The target is a DUF433 domain-containing protein from the FCB group.

Target sequence: MNATCDHIQFDEQGIPFIAGTKIKVVEIIVEYLAYAWSPEEIHFQHPNLSLGQIHTALAYYWDNQEKMDAEIKNRIEKIDKLNNKHSNLKLNKKFSFEKTS

Starting nanobody, numbered sequentially along the chain: QVQLQESGGGLVQPGGSLRLSCAASGRTSGSLFYSWFRQAPGKEREFVATAFRSGGRAFYADSVQGRFTVSRDNAKNTVYLQMNSLKPEDTAVYYCAIGILESDGEYTQYWGQGTQVTVSS

Folding the sequences together gives this model.
């Protein structure tokens, strides 16, 4: 019997997150896509994550790329709803890739 | 802290092409992605396209997929939207936006002032 490394779990809405943390896979992937970080650089930026967890998140992304890309796109499309102001004013508006209401 | 300047809008006939530019200045470290949105008169603002800082991925609204291409030039801190096969329904004010990861781990989106694109015969 081979041991199975399961670093990805799903919340009640079916959103993948890194087991043992509150970090959504999408949060790591957005940074990965933005910065083209190696797994080692991701680990440096997130020292609470193991390289195993990071590699599993990246593998999950590529194995589920169409679904993950659609989720990322949907979150970007909805940023405008979370930020009702349309200017570069100093009134900062925050958004999250996890929807809360 | 971050300023965005769109340019390249104008009047074009159906089937024509335009290339929009968005130059970013100020504190752009921590940028994650650049997005284009558009707003036609009397309608809500809608997503058009996103390019990530690394340039490896781009996302498009279904209505523009295959006709628009987003790209960027890191040396000029500029993102582009190449719009081909333009249709009258593409008429809108086009806005550039930049998503930035702040030092507190939260995301902030900054907006440009917009450039008008009009597609009519």
């Amino acid at each position: 019997m081979n041991a199975t490394c399961d670093h990805i779990q799903f919340d009640e809405q079916g959103i993948p997150f890194i087991a043992g943390t509150k970090i959504k896979v999408v949060e790591i992937i957005v940074e990965y896509l933005a910065y083209a970080w190696s797994p080692e650089e991701i680990h440096f930026q997130h020292p609470n994550l193991s390289l195993g967890q990071i590699h599993t998140a990246l593998a999950y992304y590529w194995d589920n790329q169409e679904k993950m890309d659609a989720e990322i796109k949907n979150r970007i499309e909805k940023i405008d709803k979370l930020n009702n102001k349309h200017s570069n004013l100093k009134l900062n508006k925050k958004f999250s890739f996890e929807k809360t209401s | 802290q971050v300023q965005l300047q769109e340019s390249g809008g104008g009047l074009v006939q159906p089937g024509g092409s335009l290339r929009l530019s968005c130059a970013a200045s100020g504190r752009t470290s921590g940028s994650l992605f650049y997005s284009w949105f558009r707003q036609a008169p009397g309608k809500e603002r809608e997503f058009v396209a996103t390019a990530f800082r690394s340039g490896g991925r781009a996302f498009y609204a279904d209505s523009v997929q295959g006709r628009f291409t987003v790209s960027r030039d890191n040396a000029k801190n500029t993102v582009y939207l190449q719009m081909n096969s333009l249709k009258p329904e593409d008429t809108a004010v086009y806005y550039c936006a930049i998503g930035i990861l702040e030092s507190d781990g939260e995301y902030t989106q900054y907006w440009g002032q917009g450039t008008q694109v009009t597609v009519s015969s």

All structures and changes in binding described here are computed predictions, not measurements.

The first mutant combines Leu32Phe, Tyr107Leu and Tyr110Arg and scores far below the starting nanobody, its parent sequence. In CDR1, Leu32 packs against target Ala34 and Tyr35, whereas phenylalanine only grazes Ala34. In CDR3, Leu107 reaches target Ile79 but gives up the tyrosine's contacts with Phe95 and Phe97. Arg110 finds no steady partner, and the pose shifts.

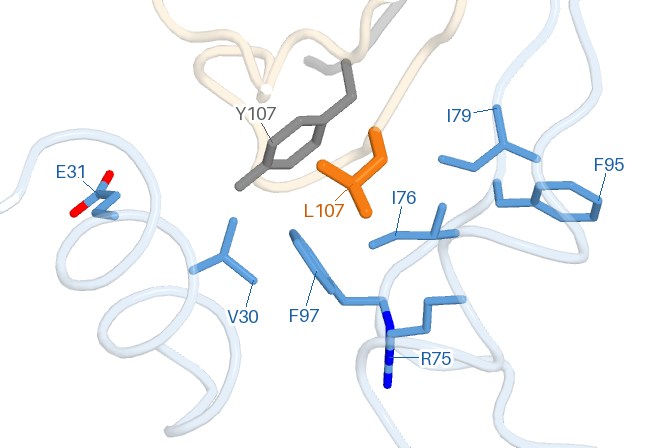
Tyr107Leu near target Ile79, Phe95 and Phe97, with the old side chain gray, the new one orange and target residues blue. Throughout, dashed lines are the polar contacts of just the one model drawn; the text goes by what most predictions agree on, which may be fewer bonds.

Leu32Arg, Phe33Leu, Thr50Ser and Phe59Ile together are predicted to diminish binding sharply. No reliable pose emerges. In the parent sequence, Phe33 lies against target Ile76, Ile79, Phe95 and Phe97, Thr50 against Ile76, and Phe59 against Asp69, Ile72 and Lys73. Shrinking all three probably removes too much packing.

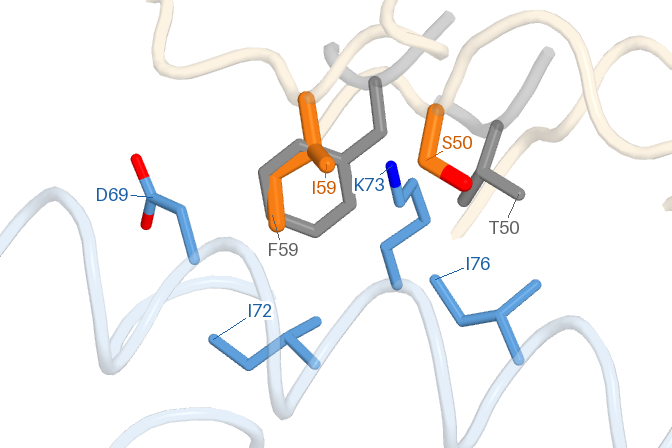
Phe59Ile and Thr50Ser beside target Asp69, Ile72, Lys73 and Ile76.

The Gly30Asn and Leu101Lys mutant comes out ahead in the prediction and becomes the parent sequence. Asn30 keeps the glycine's backbone hydrogen bond to target Tyr35. Leu101 only brushes target Glu31, whereas lysine forms a salt bridge with it, the likelier source of the gain.

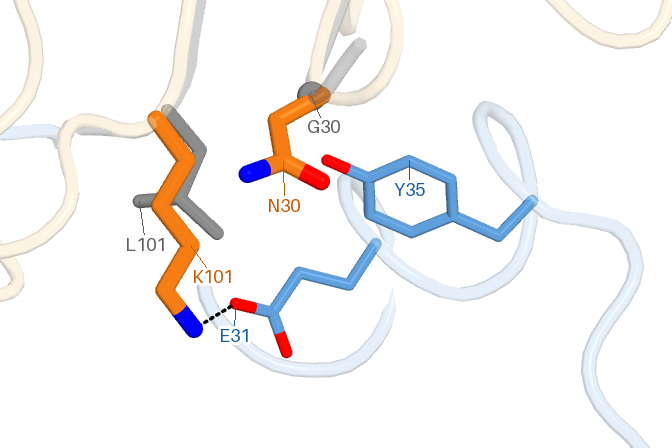
Leu101Lys and Gly30Asn with target Glu31 and Tyr35.

With Ser29Ile, Ser54Asp and Gly99Arg, the design scores far below the parent sequence. Ser54 in CDR2 hydrogen-bonds to the backbone of target Leu33 and Ala34, but neither Asp54 nor Ile29 holds a steady contact. Arg99 reaches target Ile79 while the binder's Phe33 and Gln109 lose it, suggesting that the long, charged side chain crowds a hydrophobic patch.

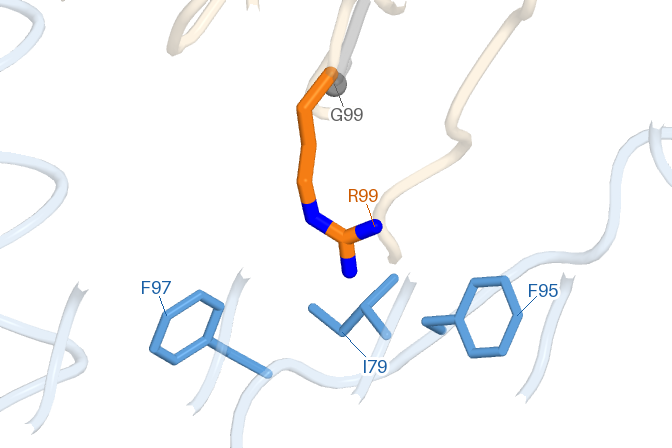
Gly99Arg near target Ile79, Phe95 and Phe97.

Phe33Met, Phe59Asp and Thr108Phe put the next mutant far behind in the prediction, with no dependable pose. Two interface rings are removed, and a bulky one is added where threonine only skims the target. Asp59 might also be repelled by target Asp69.

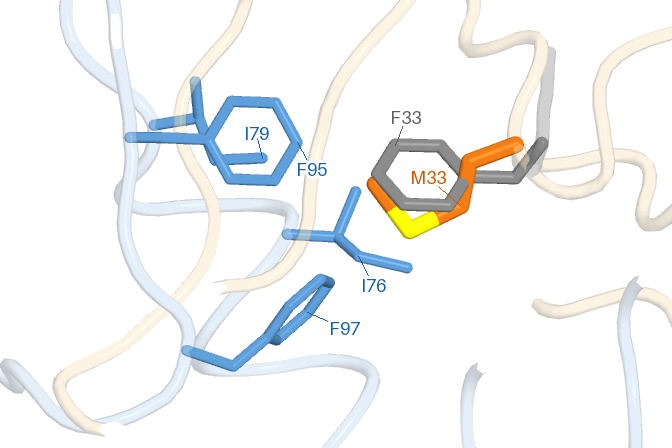
Phe33Met laid onto the parent's pose, with target Ile76, Ile79, Phe95 and Phe97.

Ser31Asp with Gln109Thr scores about level with the parent sequence and is not kept. Residue 31 stays peripheral. Thr109 reproduces the glutamine's packing against target Ile79 and Phe95 and its backbone hydrogen bond with Lys93, so the longer side chain appears dispensable.

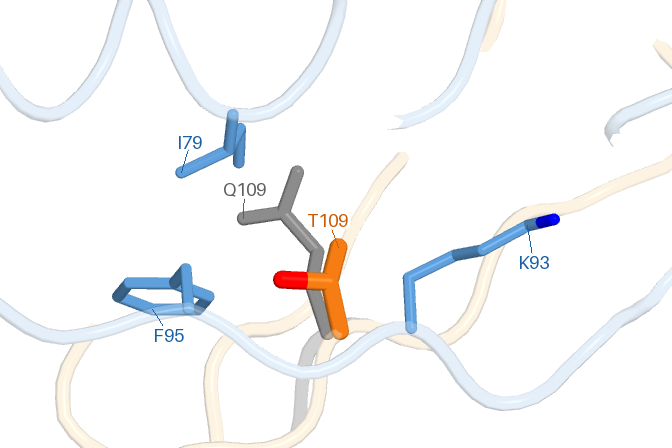
Gln109Thr with target Ile79, Lys93 and Phe95.

Arg57Tyr and Gly99Ser are together predicted to diminish binding. Tyr57 retains the arginine's hydrogen bond to target Tyr61 and packs against Leu33, but it cannot replace the salt bridge with Asp69, a plausible cost. Ser99 makes no steady contact.

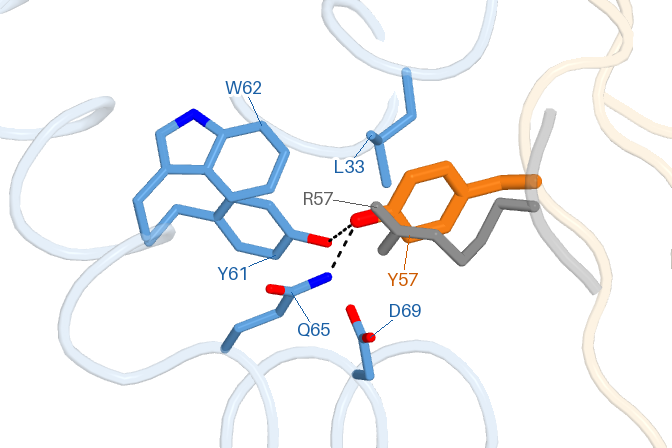
Arg57Tyr among target Leu33, Tyr61 and Asp69.

The mutant carrying Phe33Tyr and Ser35Thr scores below the parent sequence. Thr35 gains packing against target Ile76, but the pose shifts and Tyr33 loses target Ile79, Phe95 and Phe97, keeping only Ile76. The added hydroxyl may be poorly suited to these nonpolar surroundings.

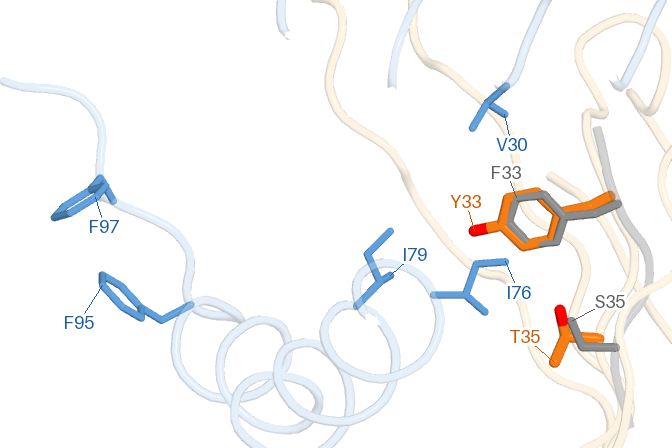
Phe33Tyr and Ser35Thr near target Ile76, Ile79, Phe95 and Phe97.

Predicted binding is essentially unchanged by Arg53Ser and Arg57Lys, and the parent sequence stays. Ser53 gives up most of the arginine's packing against target Ala34 and Tyr35. Lys57 preserves the salt bridge with target Asp69, suggesting that either positive side chain serves there.

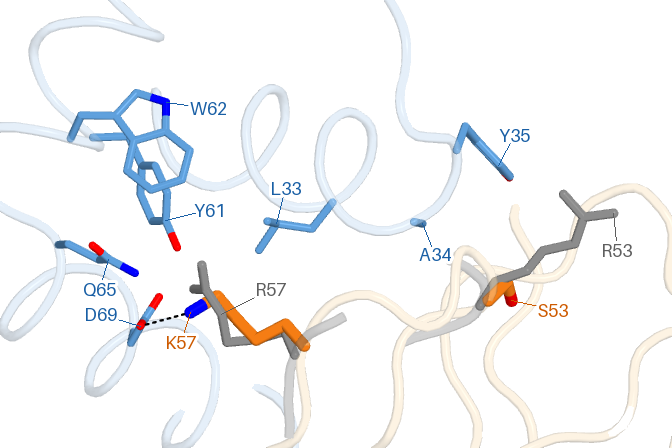
Arg57Lys and Arg53Ser with target Leu33, Ala34, Tyr35 and Asp69.

A mutant with Arg53Lys, Ser54Arg, Arg57Asn and Phe59Tyr comes out far behind in the prediction. Lys53 moves toward target Ala36, Arg54 hydrogen-bonds to the backbone of target Tyr32, Ala36 and Trp37, and Tyr59 adds a hydrogen bond to target Asp69. These gains apparently fail to offset the losses, which include the salt bridge from position 57 and the bond between binder Asn30 and target Tyr35.

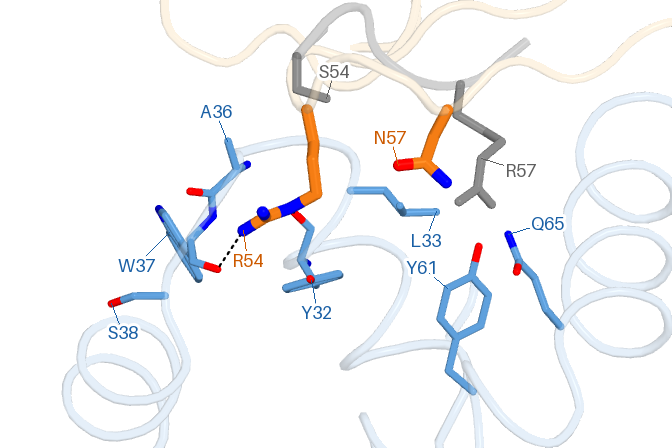
Ser54Arg and Arg57Asn near target Tyr32, Leu33, Ala36, Trp37 and Tyr61.

Ser31Asp, Arg57Lys and Gly99Leu are predicted to boost binding, and all three enter the parent sequence. Asp31 remains peripheral, and Lys57 keeps the bonds to target Tyr61 and Asp69. Leu99 packs against target Phe95, which glycine scarcely reaches. Because the other two edits have each appeared in a neutral mutant, this hydrophobic contact is the likeliest contributor, though it is not tested alone.

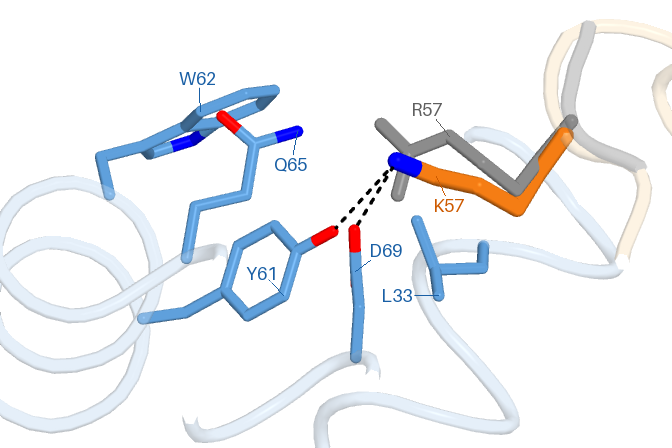
Arg57Lys beside target Leu33, Tyr61 and Asp69.

Phe52Tyr with Tyr110Asn comes out about even in the prediction and is not adopted. The ring at 52 stays against target Leu33 and Ala34 and trades Ile76 for Val30, apparently an equal exchange. Asn110 only grazes target Asn92.

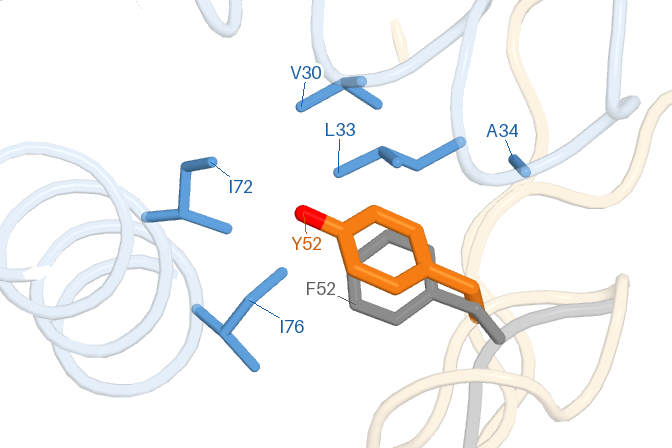
Phe52Tyr with target Val30, Leu33, Ala34 and Ile76.

The combination of Ser54Gly, Phe59Asn and Tyr107Leu scores far below the parent sequence. Gly54 keeps backbone bonds to the target but has no hydroxyl to offer. Leu107 still touches target Phe97 but loses the tyrosine's hydrogen bond to Glu31. The largest loss of packing is at 59, where asparagine hardly reaches the target helix that phenylalanine covers from Asp69 to Ile76.

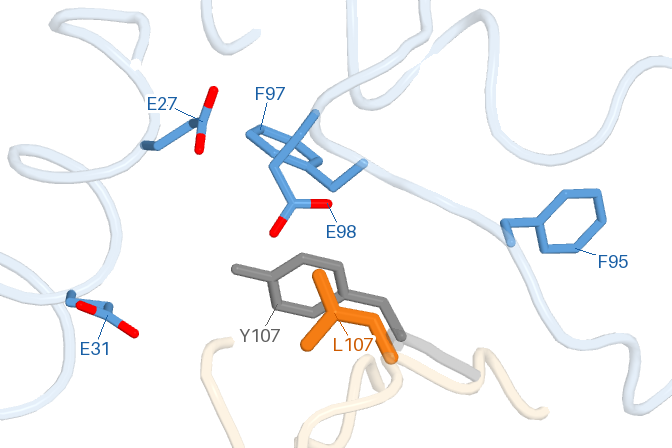
Tyr107Leu near target Glu31, Phe95 and Phe97.

Phe33Tyr paired with Phe52Leu falls behind in the prediction. Tyr33 keeps the contact with target Ile76, but Leu52 retains only target Leu33, losing Ala34 and Ile76. A ring at 52 probably bridges the two target helices better than leucine can.

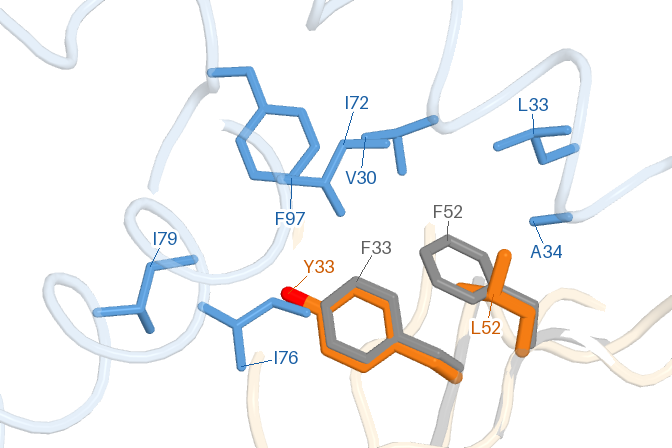
Phe52Leu and Phe33Tyr with target Leu33, Ala34 and Ile76.

Tyr34Met, Gly56Asn, Glu106Ser and Gln109Thr together score above the parent sequence and are carried forward. Met34 has no steady target contact, Asn56 just brushes target Ala36, and Ser106 and Thr109 keep their predecessors' contacts with target Lys94 and Ile79. These contacts do not explain the gain. CDR1 may settle better, since its Asp31 gains a backbone hydrogen bond to target Tyr35 and its Leu32 now reaches target Glu31.

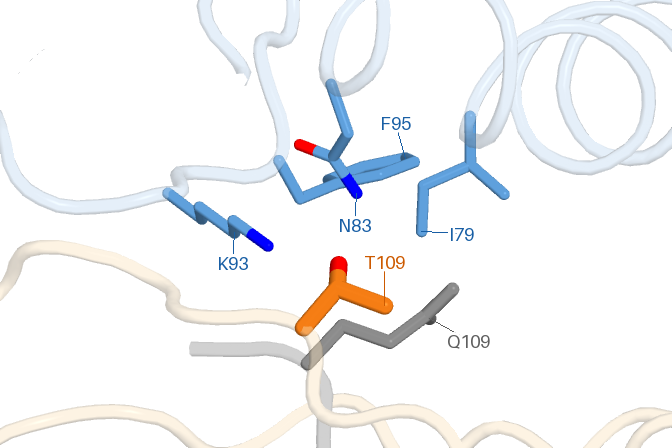
Gln109Thr near target Ile79, Lys93 and Phe95.

Asn30Ile and Leu32Ser are predicted to diminish binding greatly. Ile30 preserves the backbone bond to target Tyr35. Leu32 packs against target Val30, Glu31, Ala34 and Tyr35, a surface that serine is probably too short to cover.

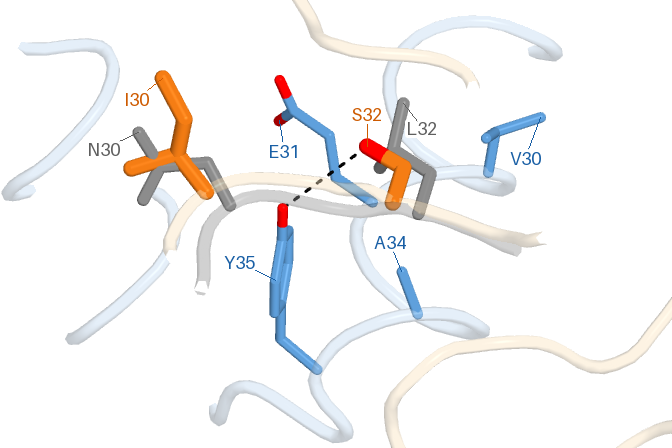
Leu32Ser and Asn30Ile with target Val30, Glu31, Ala34 and Tyr35.

The mutant with Asp31Tyr, Leu32Glu, Leu99Asn and Tyr107His scores about the same as the parent sequence, which is retained. Tyr31 keeps the backbone bond to target Tyr35, and Glu32 still packs against target Ala34 and Tyr35 despite the like charge of nearby Glu31. Asn99 largely loses target Phe95, while His107 packs against that residue and hydrogen-bonds to its backbone, perhaps compensating.

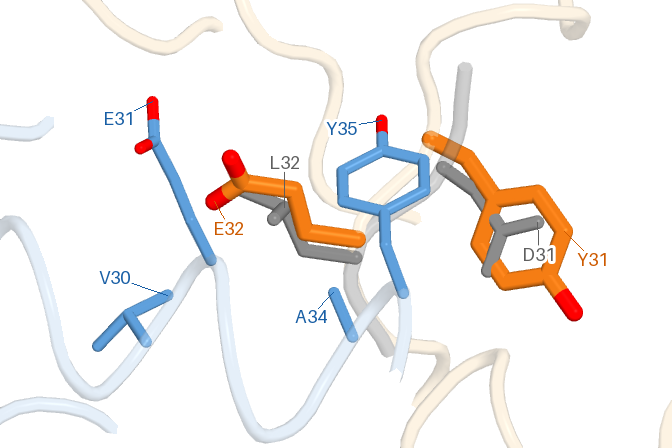
Leu32Glu and Asp31Tyr beside target Glu31, Ala34 and Tyr35.

Leu32Ile, Arg53Trp, Phe59Asn and Tyr107Phe leave the design far behind in the prediction, without a trustworthy pose. All four replace residues that pack against the target. Losing the ring at 59 is a plausible cause, as in earlier mutants, but the edits cannot be separated.

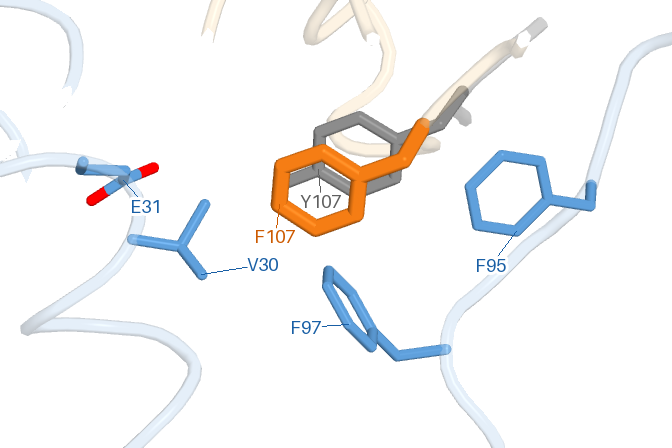
Tyr107Phe near target Glu31, Phe95 and Phe97.

The best design carries Gly30Asn, Ser31Asp, Tyr34Met, Gly56Asn, Arg57Lys, Gly99Leu, Leu101Lys, Glu106Ser and Gln109Thr. It scores far above the starting nanobody, and its interface is predicted with confidence.

Final sequence: QVQLQESGGGLVQPGGSLRLSCAASGRTSNDLFMSWFRQAPGKEREFVATAFRSGNKAFYADSVQGRFTVSRDNAKNTVYLQMNSLKPEDTAVYYCAILIKESDGSYTTYWGQGTQVTVSS

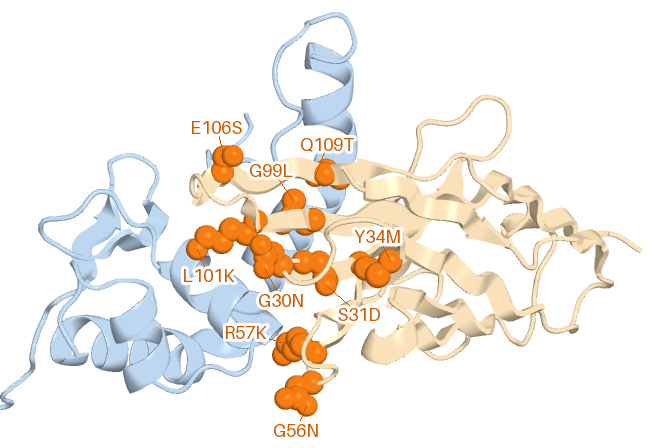
The final complex, with the target pale blue, the binder pale orange and the side chains that differ from the start as orange spheres.

The predictions favor a binder that covers the target's nonpolar surface with rings: Phe33 against Ile76 and Phe95, phenylalanine or tyrosine at 52 against Leu33 and Ala34, Phe59 along Asp69 to Ile76, and tyrosine or perhaps histidine at 107 against Phe95. Binder position 32 favors a side chain that packs against target Ala34 and Tyr35, as leucine does and glutamate also manages. Leucine at 99 adds contact with target Phe95, although asparagine is tolerated alongside other edits. The framework contributes Phe47 against target Ile76 and Trp111 against Ile79 and Asp80.

Around this core, the predictions favor complementary charges, with lysine at 101 for target Glu31 and lysine or arginine at 57 for Asp69. Framework Arg45 and Asp62 pair with target Asp80 and Lys73, and Ser54 supplies a small hydrogen-bond donor for the target backbone at Leu33. The changes to avoid are replacing Phe33, Ser54 or Phe59, removing the positive charge at 57, and dropping the ring at 52 or 107. Every mutant making one of these changes scores below its parent, though each also carries other edits, so the case against any single one is an inference.